Biochemist: What are the two sequences?

Structural biologist: The target is peptidoglycan-associated lipoprotein from Alphaproteobacteria, possibly just one domain: MEDMDTQESLDAASEASLIYFGYDRYDLSSDARTGLQAQASWLQAHSSVKVTVEGHCDERGTREYNLALGDRRANSVKNYLVALGIDPSRIHTVSYGKERPAVTGTGATSWSMNRRGYTRVN

The starting binder is a nanobody: QVQLQESGGGLVQAGGSLRLSCAASGNLSRAQFRGWYRQAPGKEREFVAGITRTGTTDYADSVKGRFTISRDNAKNTVYLQMNSLKPEDTAVYYCAVIILLRGSSYEFYTYWGQGTQVTVSS

Co-folded model of the target and the binder:
Amino acid sequence: MEDMDTQESLDAASEASLIYFGYDRYDLSSDARTGLQAQASWLQAHSSVKVTVEGHCDERGTREYNLALGDRRANSVKNYLVALGIDPSRIHTVSYGKERPAVTGTGATSWSMNRRGYTRVN
Amino acid sequence: QVQLQESGGGLVQAGGSLRLSCAASGNLSRAQFRGWYRQAPGKEREFVAGITRTGTTDYADSVKGRFTISRDNAKNTVYLQMNSLKPEDTAVYYCAVIILLRGSSYEFYTYWGQGTQVTVSS
Repeated sequence: MEDMDTQESLDAASEASLIYFGYDRYDLSSDARTGLQAQASWLQAHSSVKVTVEGHCDERGTREYNLALGDRRANSVKNYLVALGIDPSRIHTVSYGKERPAVTGTGATSWSMNRRGYTRVN
Repeated sequence: QVQLQESGGGLVQAGGSLRLSCAASGNLSRAQFRGWYRQAPGKEREFVAGITRTGTTDYADSVKGRFTISRDNAKNTVYLQMNSLKPEDTAVYYCAVIILLRGSSYEFYTYWGQGTQVTVSS
């Protein structure tokens, strides 16, 4: 896996490598697309780096539903990066559904921050 | 190292409107979420509205359709447009920003403003 210095470089270029989704949605907002343009530019400058896009959900709904939703979120990110010119073989996807919250707890603040795509350097 | 200042509160008659502002200074490069919360006398602080770094918004059920959160990134400012105000909206309104700490996708810190009073008279 790449060391933390490489992840920190990507995070700095893309404001923490996170994008957020609306409830039950997997489409990319205009600001999410802007953030992904920064990620793509970084990936082009670091041509040997591979990444994994993690898809995540808030707690509402079944585990199975959220695994599928997380997968759609991760693939939305991958597909956009590929459309920006990144070789698909450099981008892996995984869904964690609702199993790995960034913020624990119930309520709209936690839910907002858990509906996310995260780009991790392999 | 982030400082938040709310403004725009005051006294307004029921049915009226107010616009709150929350200007931020300091390093916001890792800010992931900005929100408005309120606290009425004798009650717990409650979520009102929030916006993620990539523009996804959420609202408390009690304010949906009446309140709108927006932002101006050039000014590091978020706004809460409050329409059709009711006496039960009377509270101190706080803004907050949630910052992702370096080296983690899970460690967050919340900065709070000092609050601005909103009073809705019948």

Numbering runs sequentially along each chain, without an antibody scheme. Every structure and outcome here is computed, and none is measured.

Biochemist: Where does the nanobody sit?

Structural biologist: CDR2 lies against the target's Leu18 to Phe21 stretch and reaches its Arg115. CDR1 and the framework meet the target helix bearing Thr109 and Met113, while CDR3 covers the target's Ala102 and Val103.

Biochemist: Is predicted binding lost with proline in place of the binder's Thr52 and tyrosine in place of Phe108?

Structural biologist: Yes, it declines sharply, and no reliable pose emerges. Thr52 in CDR2 rests against the target's Tyr20 and Ser112, and Phe108 in CDR3 against its Ala102, Val103 and Met113. Proline may distort the loop, or tyrosine's hydroxyl may suit that greasy patch poorly. The starting design remains the running best.

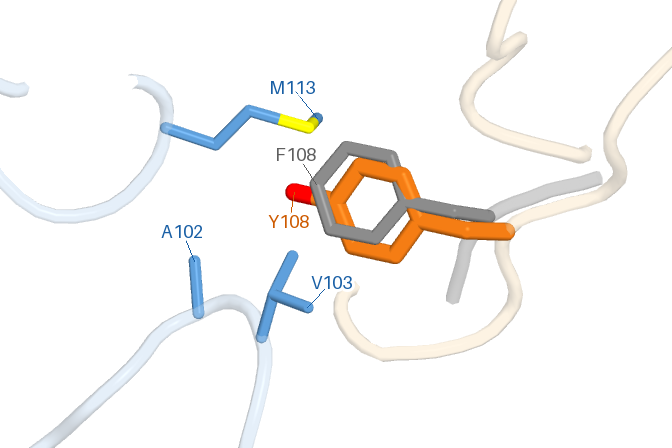
Tyrosine in place of Phe108, overlaid on the earlier pose by target Ala102, Val103 and Met113, with the old side chain gray, the new orange and the target blue. Each close-up shows one of several predicted models, with close polar atoms joined by dashes; the discussion ignores those that don't recur across predictions.

Biochemist: Could glycine in place of both Asp58 and Leu100, with leucine in place of Gly103, weaken the modelled interaction?

Structural biologist: Yes, it likely weakens it greatly, leaving no trustworthy pose. The binder's Asp58, in CDR2, hydrogen-bonds to the target's Ser112 and forms a salt bridge with its Arg115; glycine can do neither. The two CDR3 positions make little contact, though changing them could reshape the loop.

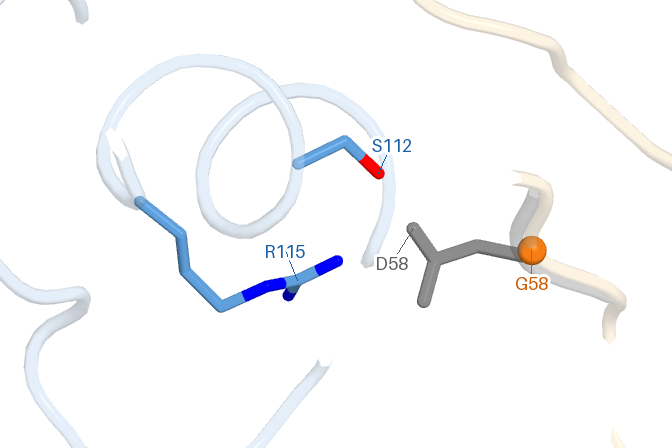
Glycine in place of Asp58, overlaid on the earlier pose by target Ser112 and Arg115.

Biochemist: Is the variant with glutamate in place of Asp58 and threonine in place of Ser104 predicted to bind more strongly?

Structural biologist: Yes, it appears to, and becomes the running best. The longer Glu58 keeps the bridge to the target's Arg115, trading the Ser112 hydrogen bond for contact with Ala108. In CDR3, Thr104 meets the target's Gln7, where serine had no steady partner. The binder's Tyr106 also gains packing and a hydrogen bond with target Arg116, while its Arg102 loses a bridge to target Glu8. Either swap could be responsible.

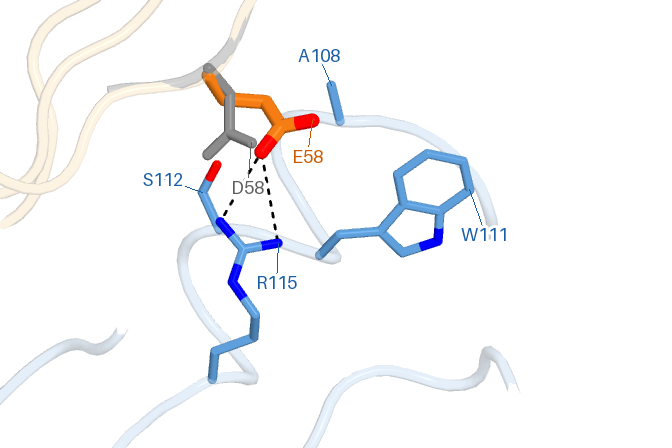
Glutamate in place of Asp58, with target Ala108, Trp111, Ser112 and Arg115.

Biochemist: What do arginine in place of Thr54, isoleucine in place of Thr57 and glycine in place of Glu58 do to predicted affinity?

Structural biologist: They reduce it steeply, and the pose becomes uncertain. The binder's Thr54 nestles among the target's Ile19, Asp31 and Ala32, hydrogen-bonding to the Tyr20 backbone and, through its own backbone, to Ser29. Arginine is probably too large there, and glycine removes the bridge to target Arg115. The binder's Thr57 only grazes that arginine.

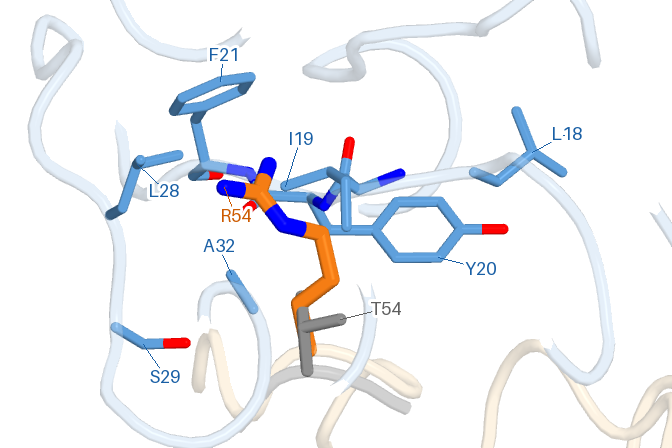
Arginine in place of Thr54, overlaid on the earlier pose by target Ile19, Tyr20, Ser29 and Ala32.

Biochemist: Does asparagine in place of Arg53 do anything to modelled binding?

Structural biologist: Not really, it's neutral, so the swap is not kept. This CDR2 arginine hydrogen-bonds to the target's Leu18 backbone, whereas asparagine leans on its Tyr20. The positive charge seems dispensable.

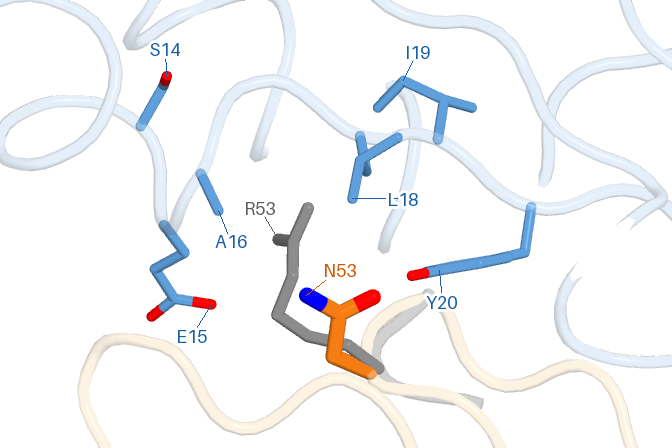
Asparagine in place of Arg53, with target Glu15, Leu18 and Tyr20.

Biochemist: Is valine in place of Thr54 a predicted gain or loss?

Structural biologist: Seemingly a large loss, with no dependable pose. Valine has nearly threonine's shape but carries a methyl instead of the hydroxyl. That suggests the hydrogen bond to the target's Tyr20 backbone matters, and filling the space is not enough.

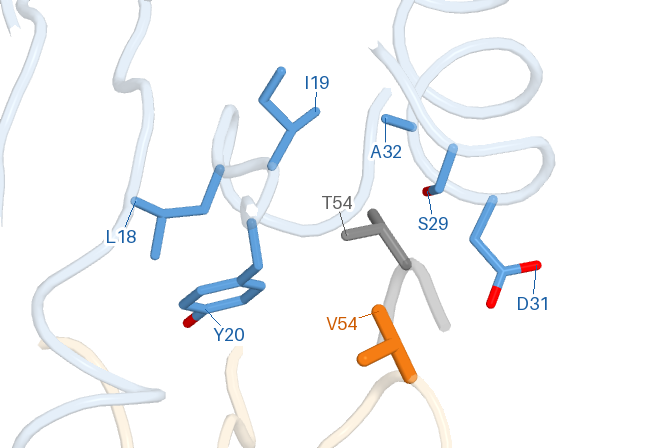
Valine in place of Thr54, with target Ile19, Tyr20, Ser29, Asp31 and Ala32.

Biochemist: Is modelled binding lost with glutamate in place of Phe33 and glutamine in place of Ile98?

Structural biologist: Yes, it falls drastically, and the binder finds no convincing position. Phe33 in CDR1 covers the target's Thr109, Ser112 and Met113, and Ile98 in CDR3 presses on the same methionine. Polar replacements probably spoil this hydrophobic cluster, though I cannot separate their effects.

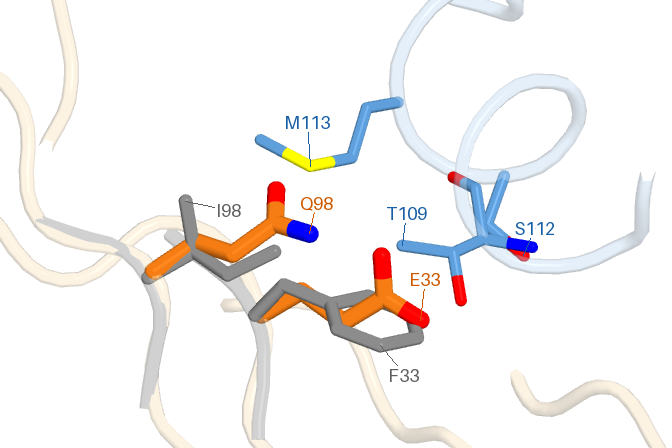
Glutamate in place of Phe33 and glutamine in place of Ile98, overlaid on the earlier pose by target Thr109, Ser112 and Met113.

Biochemist: Could leucine in place of Thr54 and glutamate in place of Ile98 weaken the predicted interaction?

Structural biologist: Yes, it likely weakens it severely; again no pose is reliable. Leucine, like valine, lacks a hydroxyl for the target's Tyr20 backbone, and glutamate would put a charge against its Met113. Either might suffice.

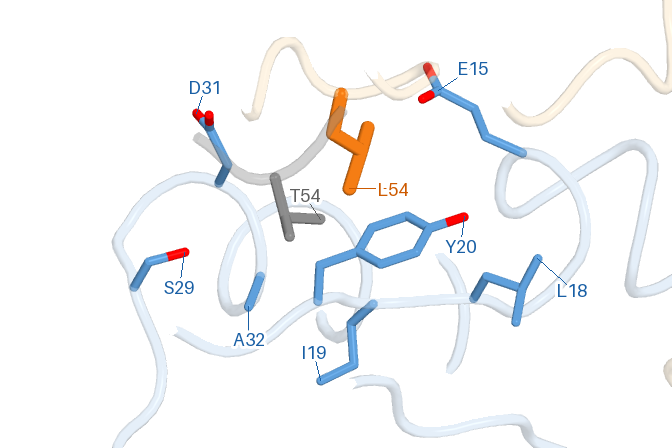
Leucine in place of Thr54, with target Ile19, Tyr20, Ser29, Asp31 and Ala32.

Biochemist: Is the variant with serine in place of Gly103 predicted to bind more strongly?

Structural biologist: Yes, it appears stronger and is the new running best. Glycine only brushes the target's Asp11 and Tyr118, while serine hydrogen-bonds to both and rests against the tyrosine. This swap comes alone, so it earns the credit, plausibly by offering a small hydroxyl to two nearby polar groups.

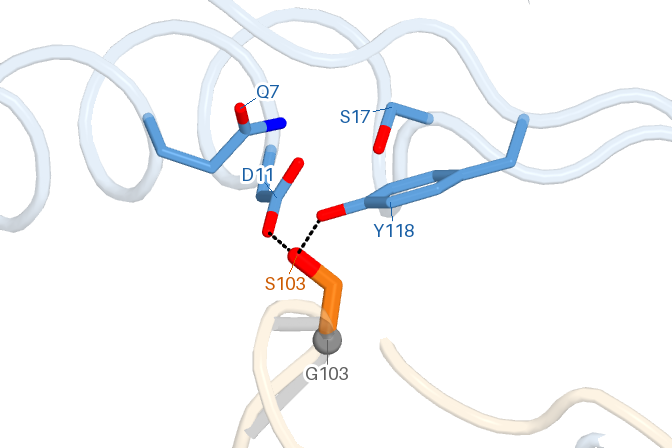
Serine in place of Gly103, with target Gln7, Asp11, Ser17 and Tyr118.

Biochemist: What do valine in place of Thr56, lysine in place of Leu100 and glutamate in place of Tyr109 do to computed affinity?

Structural biologist: They raise it, and all three join the running best. In CDR2, Val56 touches the target's Tyr20 as well as Phe21, a sensible setting for a nonpolar group. Lys100 lies along the target's Leu18, which leucine hardly reached. The binder's position 109 has no steady contact either way. Its Tyr106 gains target Leu18 and its Ser103 settles against Asp11, while CDR1 gives up contacts with target Glu8, Glu15 and Tyr20. No swap can be singled out.

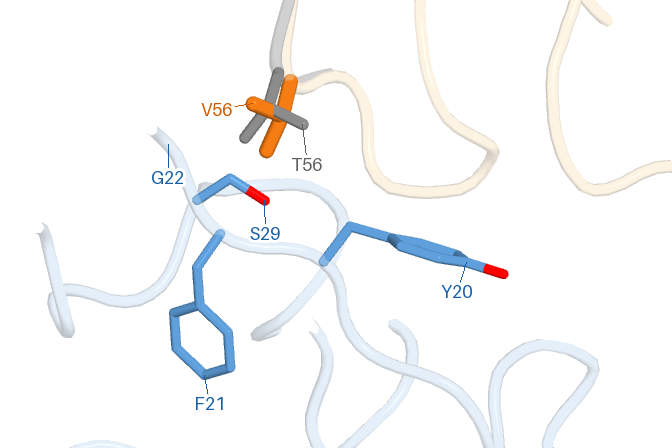
Valine in place of Thr56, with target Tyr20, Phe21, Gly22 and Ser29.

Biochemist: Does tyrosine in place of Arg53 do anything to predicted binding?

Structural biologist: Yes, it weakens it. Arginine here hydrogen-bonds to the target's Glu15 backbone; tyrosine instead lies against Glu15 and Tyr20. CDR1 picks up contacts, but the binder's Tyr106 loses target Leu18. Since asparagine was tolerated earlier, the ring's bulk may matter more than the lost charge.

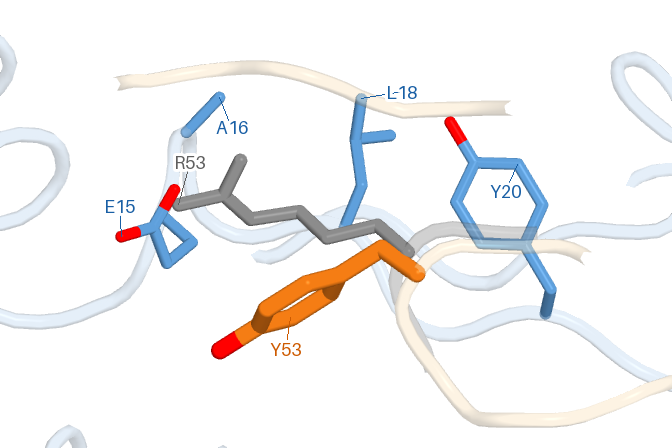
Tyrosine in place of Arg53, with target Glu15, Ala16, Leu18 and Tyr20.

Biochemist: Is asparagine in place of Glu58 a gain or a loss in the predictions?

Structural biologist: Seemingly a heavy loss, without a credible pose. Neutral asparagine cannot form the salt bridge with the target's Arg115. The similarly sized aspartate supported a pose in the starting design, so charge is the likelier reason than length.

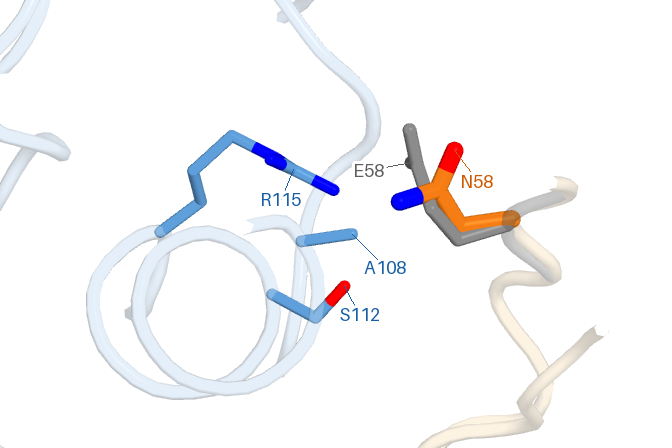
Asparagine in place of Glu58, overlaid on the earlier pose by target Ala108, Ser112 and Arg115.

Biochemist: Is predicted binding lost with lysine in place of Val56, glutamate in place of Tyr106 and threonine in place of Phe108?

Structural biologist: Yes, it declines greatly, and no pose can be trusted. The binder's Tyr106 spans target Leu18, Ala102 and Arg116, its Phe108 covers the patch around Met113, and its Val56 sits against Tyr20 and Phe21. All three become more polar and two rings disappear, so lost packing is a plausible shared cause.

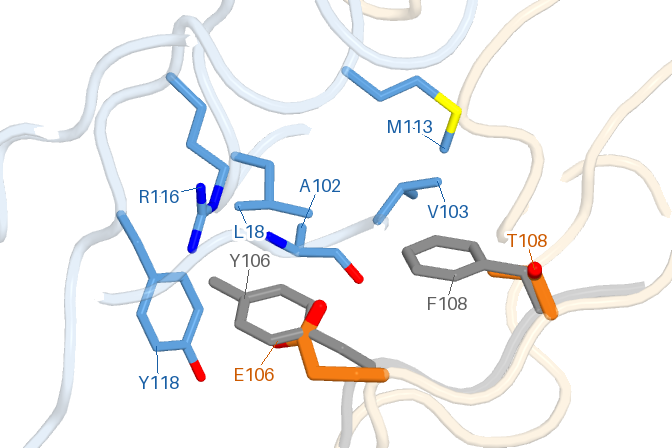
Glutamate in place of Tyr106 and threonine in place of Phe108, overlaid on the earlier pose by target Leu18, Ala102, Val103, Met113 and Arg116.

Biochemist: Could valine in place of Thr52, aspartate in place of Glu58 and glycine in place of Ser103 weaken the computed interaction?

Structural biologist: Yes, it likely weakens it a great deal, leaving the pose unresolved. Glycine gives up the contact with target Asp11, and aspartate has less reach toward Arg115. Both were in the starting design, however, which casts some suspicion on the binder's Val52, where threonine touched target Tyr20. The contacts do not settle it.

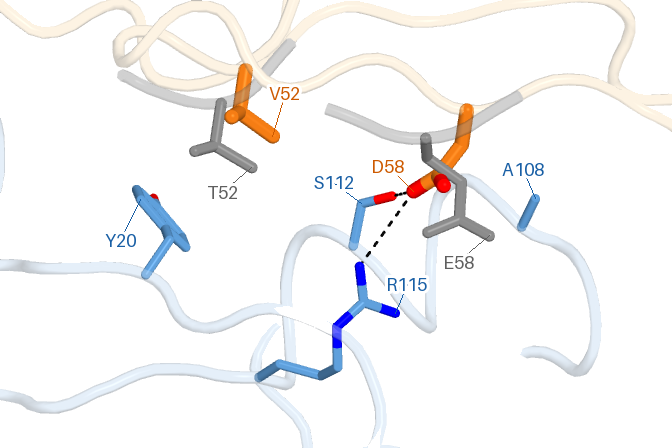
Aspartate in place of Glu58 and valine in place of Thr52, with target Tyr20, Ala108, Ser112 and Arg115.

Biochemist: Is the variant with tryptophan in place of Arg53 and valine in place of Phe108 predicted to bind more strongly?

Structural biologist: No, it appears to bind far more weakly. Tryptophan loses the hydrogen bond to the target's Glu15 backbone and only skims Tyr20 and Asp31. Valine keeps target Val103 but no longer reaches Ala102 or Met113. The binder's Tyr106 also loses target Leu18 and its hydrogen bond to Arg116, although Glu58 regains target Ala108. Both swaps may contribute.

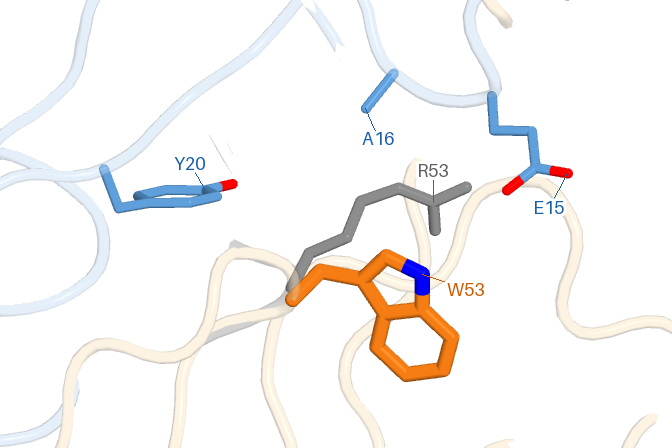
Tryptophan in place of Arg53, with target Glu15, Ala16 and Tyr20.

Biochemist: What does serine in place of both Thr54 and Val56 do to predicted affinity?

Structural biologist: It reduces it sharply. Ser54 keeps the hydrogen bonds to the target's Tyr20 and Ser29, but its packing shifts from Ile19 and Asp31 to Tyr20, retaining Ala32. Ser56 scarcely meets the target's two rings. CDR1 gains contacts, while the binder's Arg53, Ser103 and Thr104 lose theirs. Thinner packing at either position could explain it.

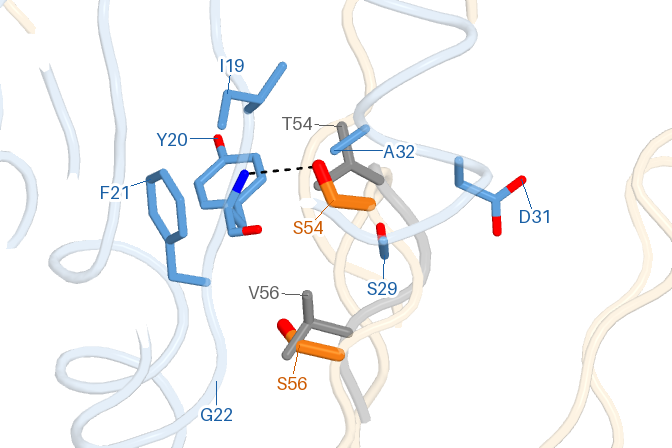
Serine in place of Thr54 and Val56, with target Ile19, Tyr20, Phe21, Ser29, Asp31 and Ala32.

Biochemist: Which design is best overall?

Structural biologist: The one carrying Val56, Glu58, Lys100, Ser103, Thr104 and Glu109. It is predicted to bind far better than the start, with a confidently modelled interface.

Its sequence is: QVQLQESGGGLVQAGGSLRLSCAASGNLSRAQFRGWYRQAPGKEREFVAGITRTGVTEYADSVKGRFTISRDNAKNTVYLQMNSLKPEDTAVYYCAVIIKLRSTSYEFETYWGQGTQVTVSS

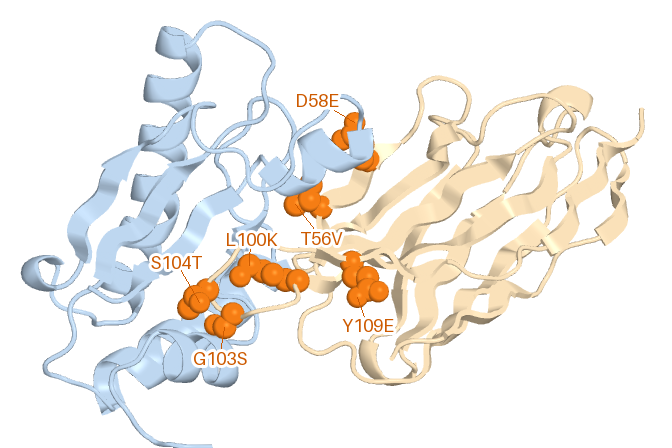
The final complex, with the target pale blue, the binder pale orange and side chains that differ from the start as orange spheres.

Biochemist: So what does this target want from a binder?

Structural biologist: The predictions most clearly favor threonine at binder position 54, hydrogen-bonding to the target's Tyr20 backbone, an acid at 58 facing its Arg115, and serine at 103 beside its Asp11.

On evidence from combined swaps, they also favor hydrophobic binder residues at 33, 98 and 108 around the target's Met113, valine at 56 against its Tyr20 and Phe21, tyrosine at 106 toward its Arg116, and threonine at 52. Binder position 53 accepts arginine or asparagine, but large rings there fare poorly. Above all, the predictions argue against removing the hydroxyl at 54, neutralizing 58, or putting small or polar side chains on the hydrophobic patches.